Researcher: The target is isoprenylcysteine carboxyl methyltransferase from Micrococcales.

Target sequence: MRAGQVHPLVAGAAWLWRNAPVPPGQAIGIVVGVLLDRVRPLPMPGPRALHRIAGTAMLAGGVGLISWAFAERRRHTAGAFDLERPESLVTTGPYAFSRHPMYVGVWLVHLGVGVLRGSGWVAVTFPVATLAEHGGVLGEERGLARAFGDEFDRYRERVPRYVGWPGWRMPRATS

Starting binder: MREFLRSVAEALVDESISDLRSVARAAGDPDSDESPRRLFRQASFSLLVLVLSIDFLIDLDDQ

Modeller: All the structures and binding outcomes here are computed rather than measured.

Researcher: If the binder mutations Leu12Val+Ser44Asn+Ile58Ala were the only differences from the start, would predicted binding remain the same?

Modeller: No, it would fall sharply. In the parent sequence, Leu12 in the first helix rests against target Trp17, while Ser44 and Ile58 in the second meet target Pro24 and Arg38. Two hydrophobic side chains shrink and a small polar one grows, which could disturb all three contacts. The variant has no reliable pose, so the cause stays open.

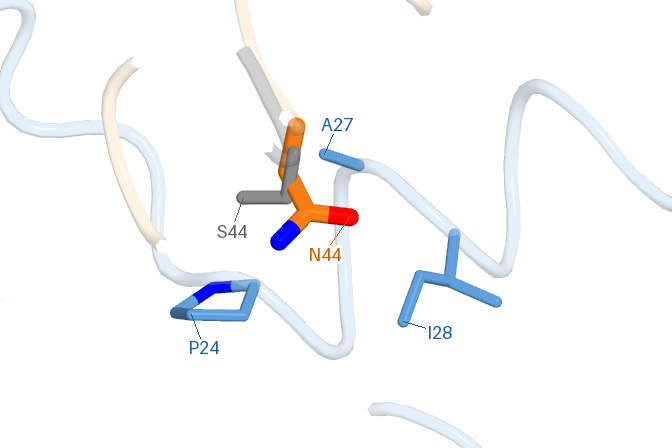
Ser44Asn near target Pro24, Ala27 and Ile28, with the old side chain gray, the new one orange and target residues blue. Throughout, dashed lines are the polar contacts of just the one model drawn; only those that persist from model to model count as bonds in the text.

Researcher: Would the Ser16Phe variant be expected to bind better or worse than the parent sequence?

Modeller: Neither; about the same. Ser16, in the first helix, touches target Trp17, but the bulkier phenylalanine finds no lasting partner. Binder Gln42 picks up a contact with Trp17, while binder Arg38 loses its hydrogen bond to target Asn19. These shifts may cancel, and the serine stays.

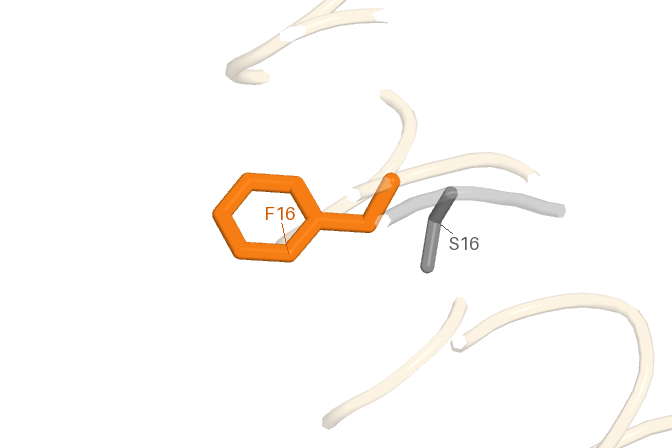
Ser16Phe, with the old binder laid onto the new pose and no target residue close enough to draw.

Researcher: Which direction does predicted affinity move with Leu47Ala?

Modeller: Downward. This second-helix position only grazes target Val31 with either side chain, so the contacts don't explain the loss. Leucine may support the binder's own fold or help cover the edge of a hydrophobic patch.

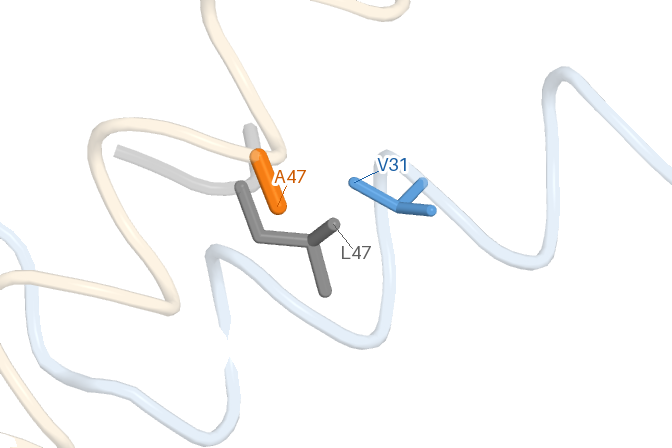
Leu47Ala beside target Val31.

Researcher: With Ser16Asn+Gln42Asp+Val49Pro, would modelled binding hold steady?

Modeller: No, it would drop steeply, with no dependable pose. In the parent sequence, Ser16 and Val49 both contact target Trp17, and Gln42 lies against target Arg18. Proline lacks the backbone amide hydrogen a helix needs, so placing it within the second helix is a plausible cause, though it isn't tested alone.

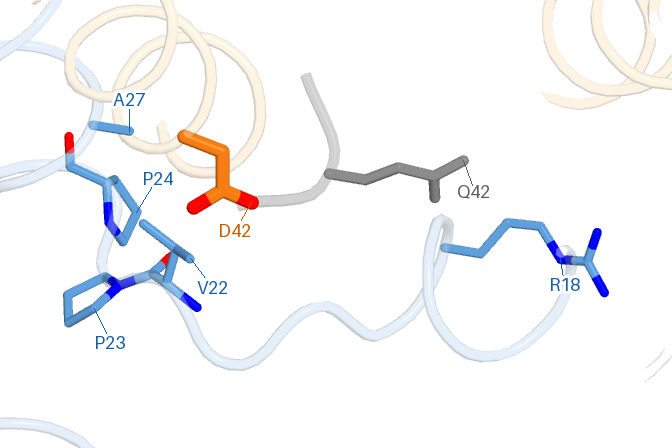
Gln42Asp laid onto the earlier design's pose, near target Arg18, Val22 and Pro24.

Researcher: Is Ser16Ile+Arg38Asp+Phe45Pro predicted to bind better or worse?

Modeller: Much worse, and the binder can't be placed with confidence. Phe45, in the second helix, normally nestles against target Trp17, Ala20 and Val22. Proline removes that ring and may kink the helix. The variant also reverses the charge of binder Arg38, which hydrogen-bonds to target Asn19, and alters Ser16 beside Trp17, so the blame can't be divided.

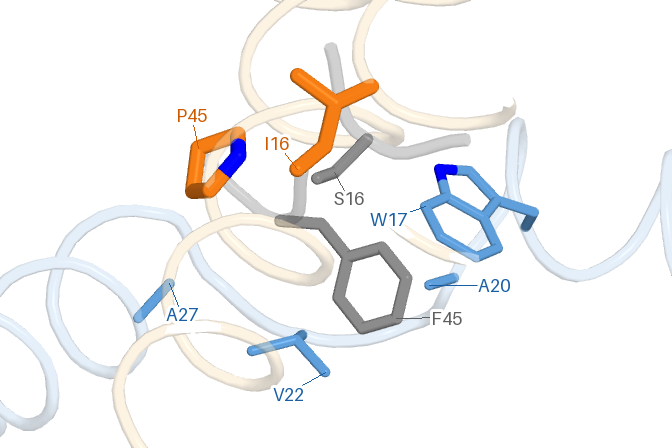
Phe45Pro and Ser16Ile laid onto the earlier design's pose, near target Trp17, Ala20 and Val22.

Researcher: Where does computed affinity go with Arg37Asn+Ser44Phe?

Modeller: Far downward, leaving no trustworthy pose. Both sit in the second helix, where Arg37 lies against target Glu84 and Ser44 against target Pro24. Asparagine gives up a positive charge near an acid, and phenylalanine may be too large for the serine's space. That would fit the earlier loss involving Ser44Asn, although neither variant isolates this position.

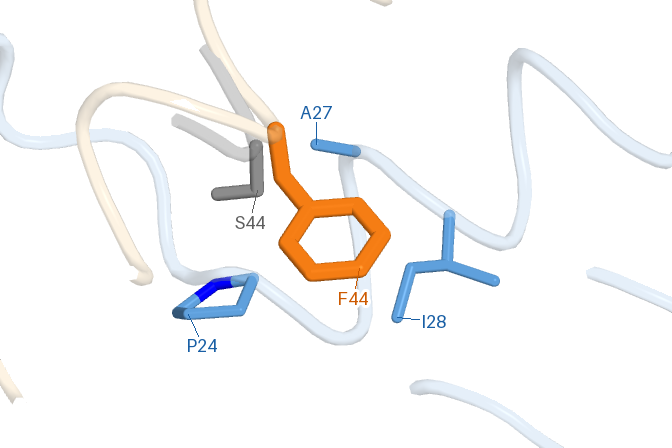
Ser44Phe near target Pro24, Ala27 and Ile28.

Researcher: Would Asp19Ile+Arg41Phe+Gln42Asp leave predicted binding unchanged?

Modeller: No, it would decrease greatly, and no convincing pose emerges. Asp19, in the first helix, only brushes target Trp17 and Arg18. Arg41, in the second, lies on target Pro24 and hydrogen-bonds to the backbone of target Ala20, a bond phenylalanine's ring cannot make. That loss may matter, but so may shortening Gln42 beside target Arg18.

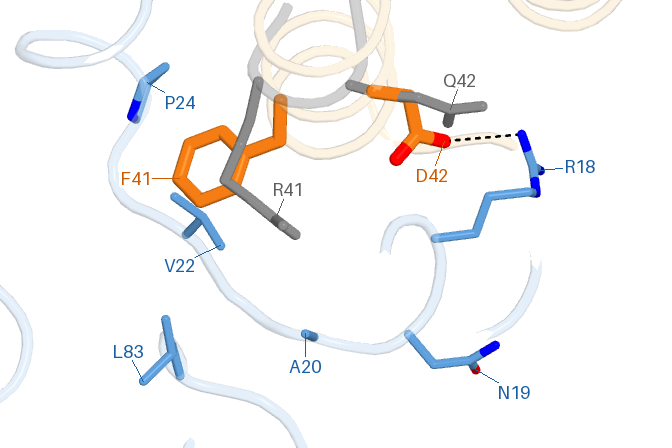
Arg41Phe and Gln42Asp near target Arg18, Ala20 and Pro24.

Researcher: Should Phe40Arg bind better or worse in the predictions?

Modeller: Better, and it becomes the parent sequence. Phe40, in the second helix, sits against target Pro24 and Ile28, whereas arginine just skims Pro24. Binder Arg38 also loses its hydrogen bond to target Asn19. Those losses don't explain a gain. Perhaps a flexible, charged side chain suits this spot better than a rigid hydrophobic ring.

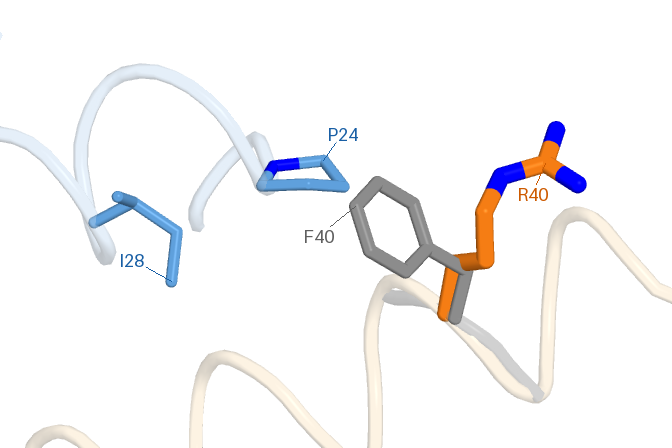
Phe40Arg near target Pro24 and Ile28.

Researcher: Which way does expected affinity move with Asp19Gln+Arg38Ser?

Modeller: Upward, so both mutations carry forward. The longer Gln19 settles against target Trp17, which aspartate hardly reached. Binder Arg38 sat close to the likewise positive target Arg18, and serine, which lightly touches target Glu84, presumably relieves that repulsion.

Elsewhere, binder Arg37 reaches target Glu140, and binder Arg41 adds a hydrogen bond to the target's Arg18 backbone and a contact with its Leu83. Binder Leu12 leaves Trp17. Either mutation, or both, could drive the gain.

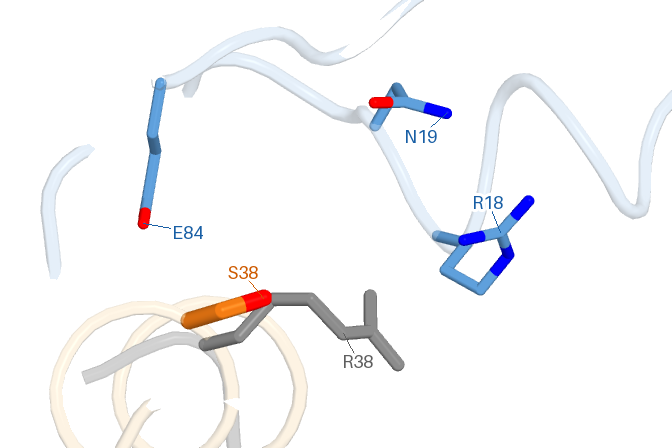
Arg38Ser near target Arg18, Asn19 and Glu84.

Researcher: If Phe45Tyr+Asp59Trp were the only differences from this parent sequence, would modelled binding stay the same?

Modeller: No, it would plunge, with no reliable pose remaining. Tyrosine adds a polar hydroxyl where Phe45 fits among target Trp17, Ala20 and Val22. Near the end of the second helix, tryptophan removes the acid that lets Asp59 form a salt bridge with target Arg38. Either change could be costly.

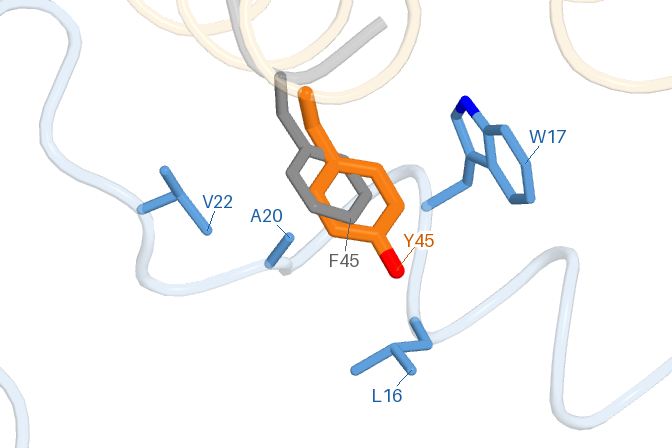
Phe45Tyr near target Leu16, Trp17, Ala20 and Val22.

Researcher: Would Gln42Val+Leu47Arg+Ile58Val be expected to bind better or worse?

Modeller: Far worse, and its placement is uncertain. Valine shortens both Gln42, which meets target Arg18, and Ile58, which meets target Arg38. It also favors a helix less than glutamine does. Arginine at 47 brings a charge to where leucine grazes the hydrophobic target Ile28 and Val31. Any of these might contribute.

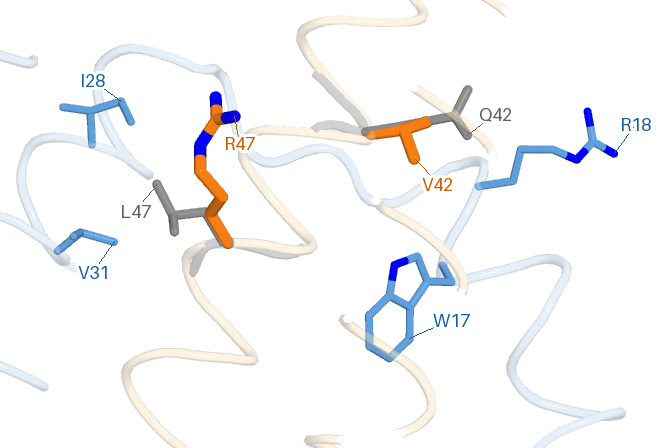
Leu47Arg and Gln42Val laid onto the earlier design's pose, near target Arg18, Ile28 and Val31.

Researcher: What direction does predicted affinity take with Arg37Tyr+Arg41Tyr+Ile58Gln?

Modeller: Downward. Tyr37 lies against target Leu83 and Glu84 but lacks arginine's salt bridge to target Glu140. Tyr41 covers target Val22, Pro23, Pro24 and Leu83, yet loses the salt bridge to Glu84 and the hydrogen bonds to the target backbone at Arg18 and Ala20. Gln58 scarcely reaches target Arg38, though binder Val51 gains target Leu35. The added packing apparently fails to repay what is lost.

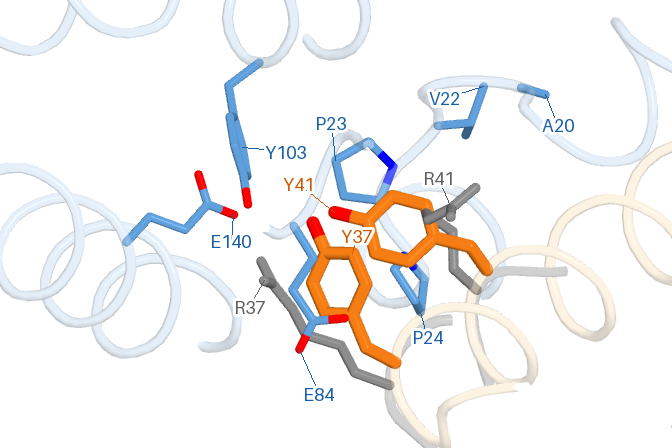
Arg41Tyr and Arg37Tyr near target Ala20, Pro24, Glu84 and Glu140.

Researcher: Would computed binding be unchanged with Arg37Tyr+Phe45Gly+Ser46Thr?

Modeller: No, it would be much weaker, with no credible pose. Glycine strips away the ring that meets target Trp17, Ala20 and Val22, and tends to loosen a helix. Threonine adds a branch where Ser46 hydrogen-bonds to Trp17, and Arg37's salt bridge to target Glu140 goes too. Losing Phe45 is a likely factor, though always accompanied by other mutations.

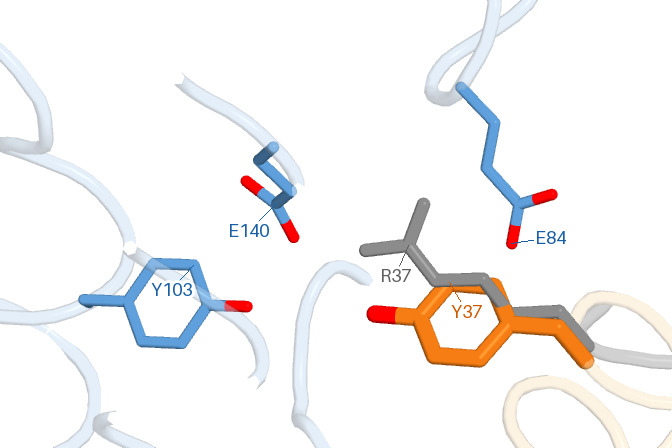
Arg37Tyr laid onto the earlier design's pose, near target Glu84, Tyr103 and Glu140.

Researcher: Is Ile17Arg+Ser22Arg+Ser46Ala predicted to bind better or worse than the parent sequence?

Modeller: Better, and all three are kept. Ala46, in the second helix, trades serine's hydrogen bond to target Trp17 for nonpolar contact with it. Alanine also favors a helix, so it may both fit and steady this stretch. In the first helix, position 17 has no lasting target contact before or after, and Arg22 merely grazes target Arg18. The arginines could act through the binder's fold or charge, so alanine can't take sole credit.

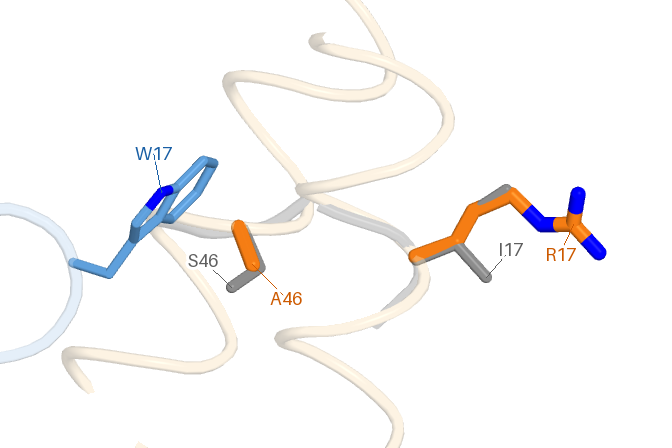
Ser46Ala and Ile17Arg, shown with target Trp17.

Researcher: Where does modelled affinity move with Ser35Thr+Arg37Ala+Asp61Ala?

Modeller: Nowhere much, and the parent sequence stays. Ser35, in the loop between the helices, loses its faint contact with target Glu84. Position 61, at the second helix's end, has no steady target contact either way. Ala37 gives up the salt bridge to target Glu140, which suggests that bridge is dispensable, unless the other mutations compensate.

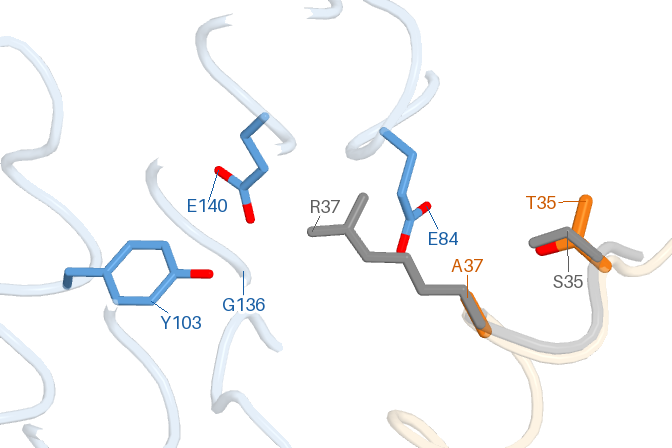
Arg37Ala and Ser35Thr near target Glu84, Tyr103 and Glu140.

Researcher: Would predicted binding remain the same with Glu15Phe+Glu34Gln?

Modeller: No, it would decrease. Phenylalanine in the first helix contacts target Trp17, as glutamate did, while Gln34 in the loop loses a slight contact with target Arg18. Both mutations remove a negative charge near an arginine-bearing part of the target, so weaker electrostatic attraction is a possible reason.

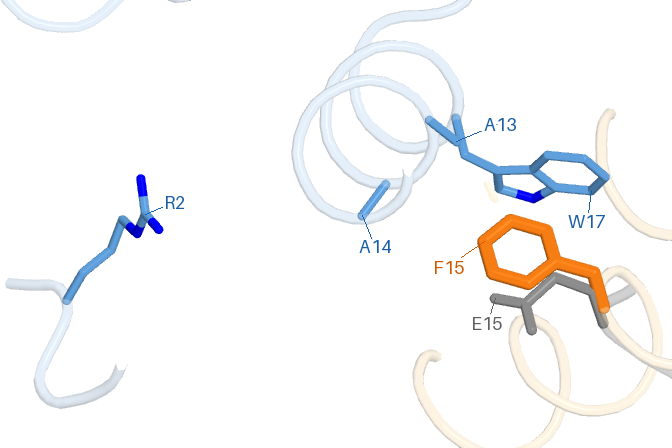
Glu15Phe near target Arg2, Ala13, Ala14 and Trp17.

Researcher: Would Ser35Thr alone be expected to bind better or worse?

Modeller: Neither; about the same, so it isn't kept. The loop residue swaps a glancing contact with target Glu84 for one with target Arg85. An extra methyl group seems to matter little at this fringe.

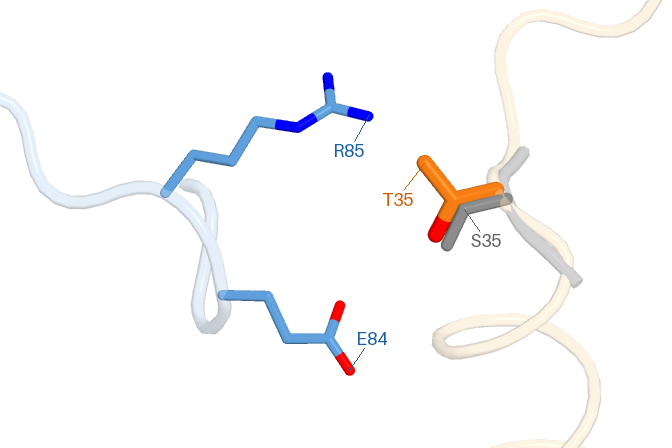
Ser35Thr near target Glu84 and Arg85.

Researcher: Which direction does computed affinity move with Gln42Ile?

Modeller: Downward. Glutamine lies along target Arg18, while isoleucine only brushes it and target Trp17. A new contact between binder Arg41 and target Glu84 doesn't make up the difference. The position seems to prefer a long, flexible side chain with a polar tip, consistent with the losses involving valine and aspartate here.

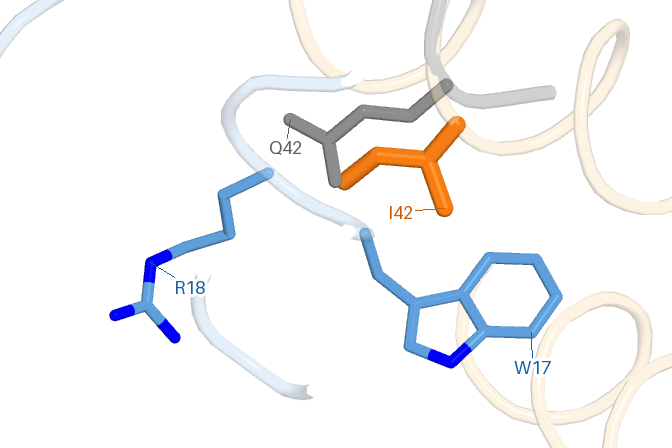
Gln42Ile near target Trp17 and Arg18.

Researcher: With Arg37Tyr+Gln42Arg, would modelled binding remain the same?

Modeller: Yes, roughly, so the parent sequence stands. Tyr37 exchanges the salt bridge to target Glu140 for contacts with target Pro24 and Glu84, and binder Ser44 gains target Ile28. Arg42 keeps the contact with target Arg18 despite their like charges, again suggesting that reach matters there. Tolerance of Tyr37 here hints that its companion mutations drove the earlier losses.

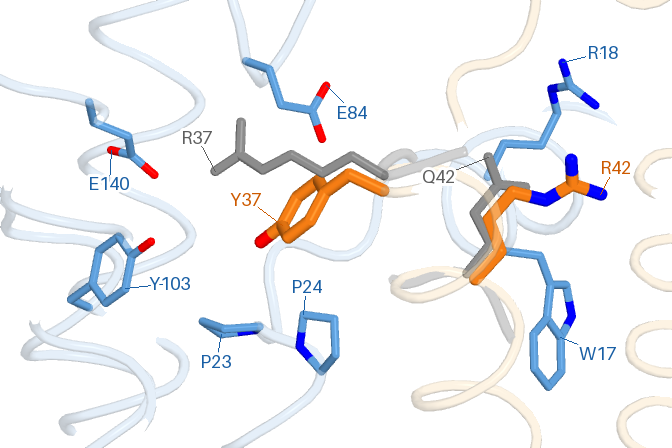
Arg37Tyr and Gln42Arg near target Arg18, Pro24, Glu84 and Glu140.

Researcher: Which design comes out best overall?

Modeller: The one carrying Ile17Arg+Asp19Gln+Ser22Arg+Arg38Ser+Phe40Arg+Ser46Ala. It is predicted to bind far better than the start, with a confidently modelled interface.

Final binder: MREFLRSVAEALVDESRSQLRRVARAAGDPDSDESPRSLRRQASFALLVLVLSIDFLIDLDDQ

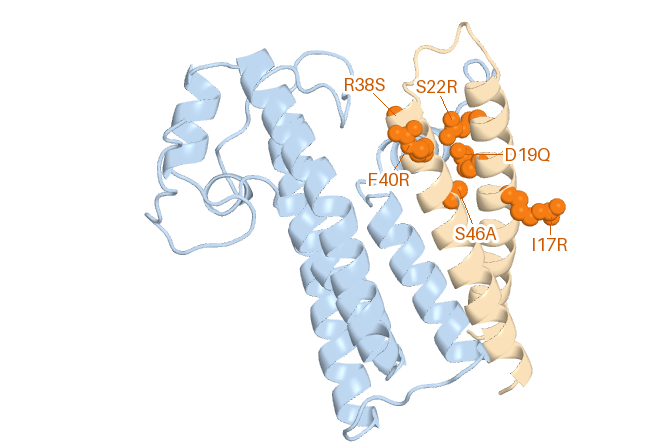
The whole final complex, with the target pale blue, the binder pale orange and side chains that differ from the start as orange spheres.

Researcher: What does this target want from a binder?

Modeller: The predictions favor an unbroken second helix with a hydrophobic face. Binder Phe45, Ala46 and Val49 gather around target Trp17, joined by Glu15, Ser16 and Gln19 from the first helix. Binder Leu48 and Val51 cover the target's Ala27, Ile30, Val31 and Val34, and leucine is preferred to alanine at neighboring position 47.

Around that core, they favor matched charges. Binder Arg41 bonds to the target's Arg18 and Ala20 backbone and pairs with its Glu84. Binder Asp55 and Asp59 pair with target Arg38, which Ile58 also touches, and Asp55 reaches target Arg117 too. Binder position 42 suits a long polar side chain, 40 does better with arginine than phenylalanine, and 35 and 37 appear tolerant.

They argue against isoleucine at binder position 42 and, from combined mutations only, against proline or glycine in the second helix, replacing Phe45 or Arg41, enlarging Ser44, removing Glu15 and Glu34 together, or keeping a positive charge at binder position 38 beside target Arg18.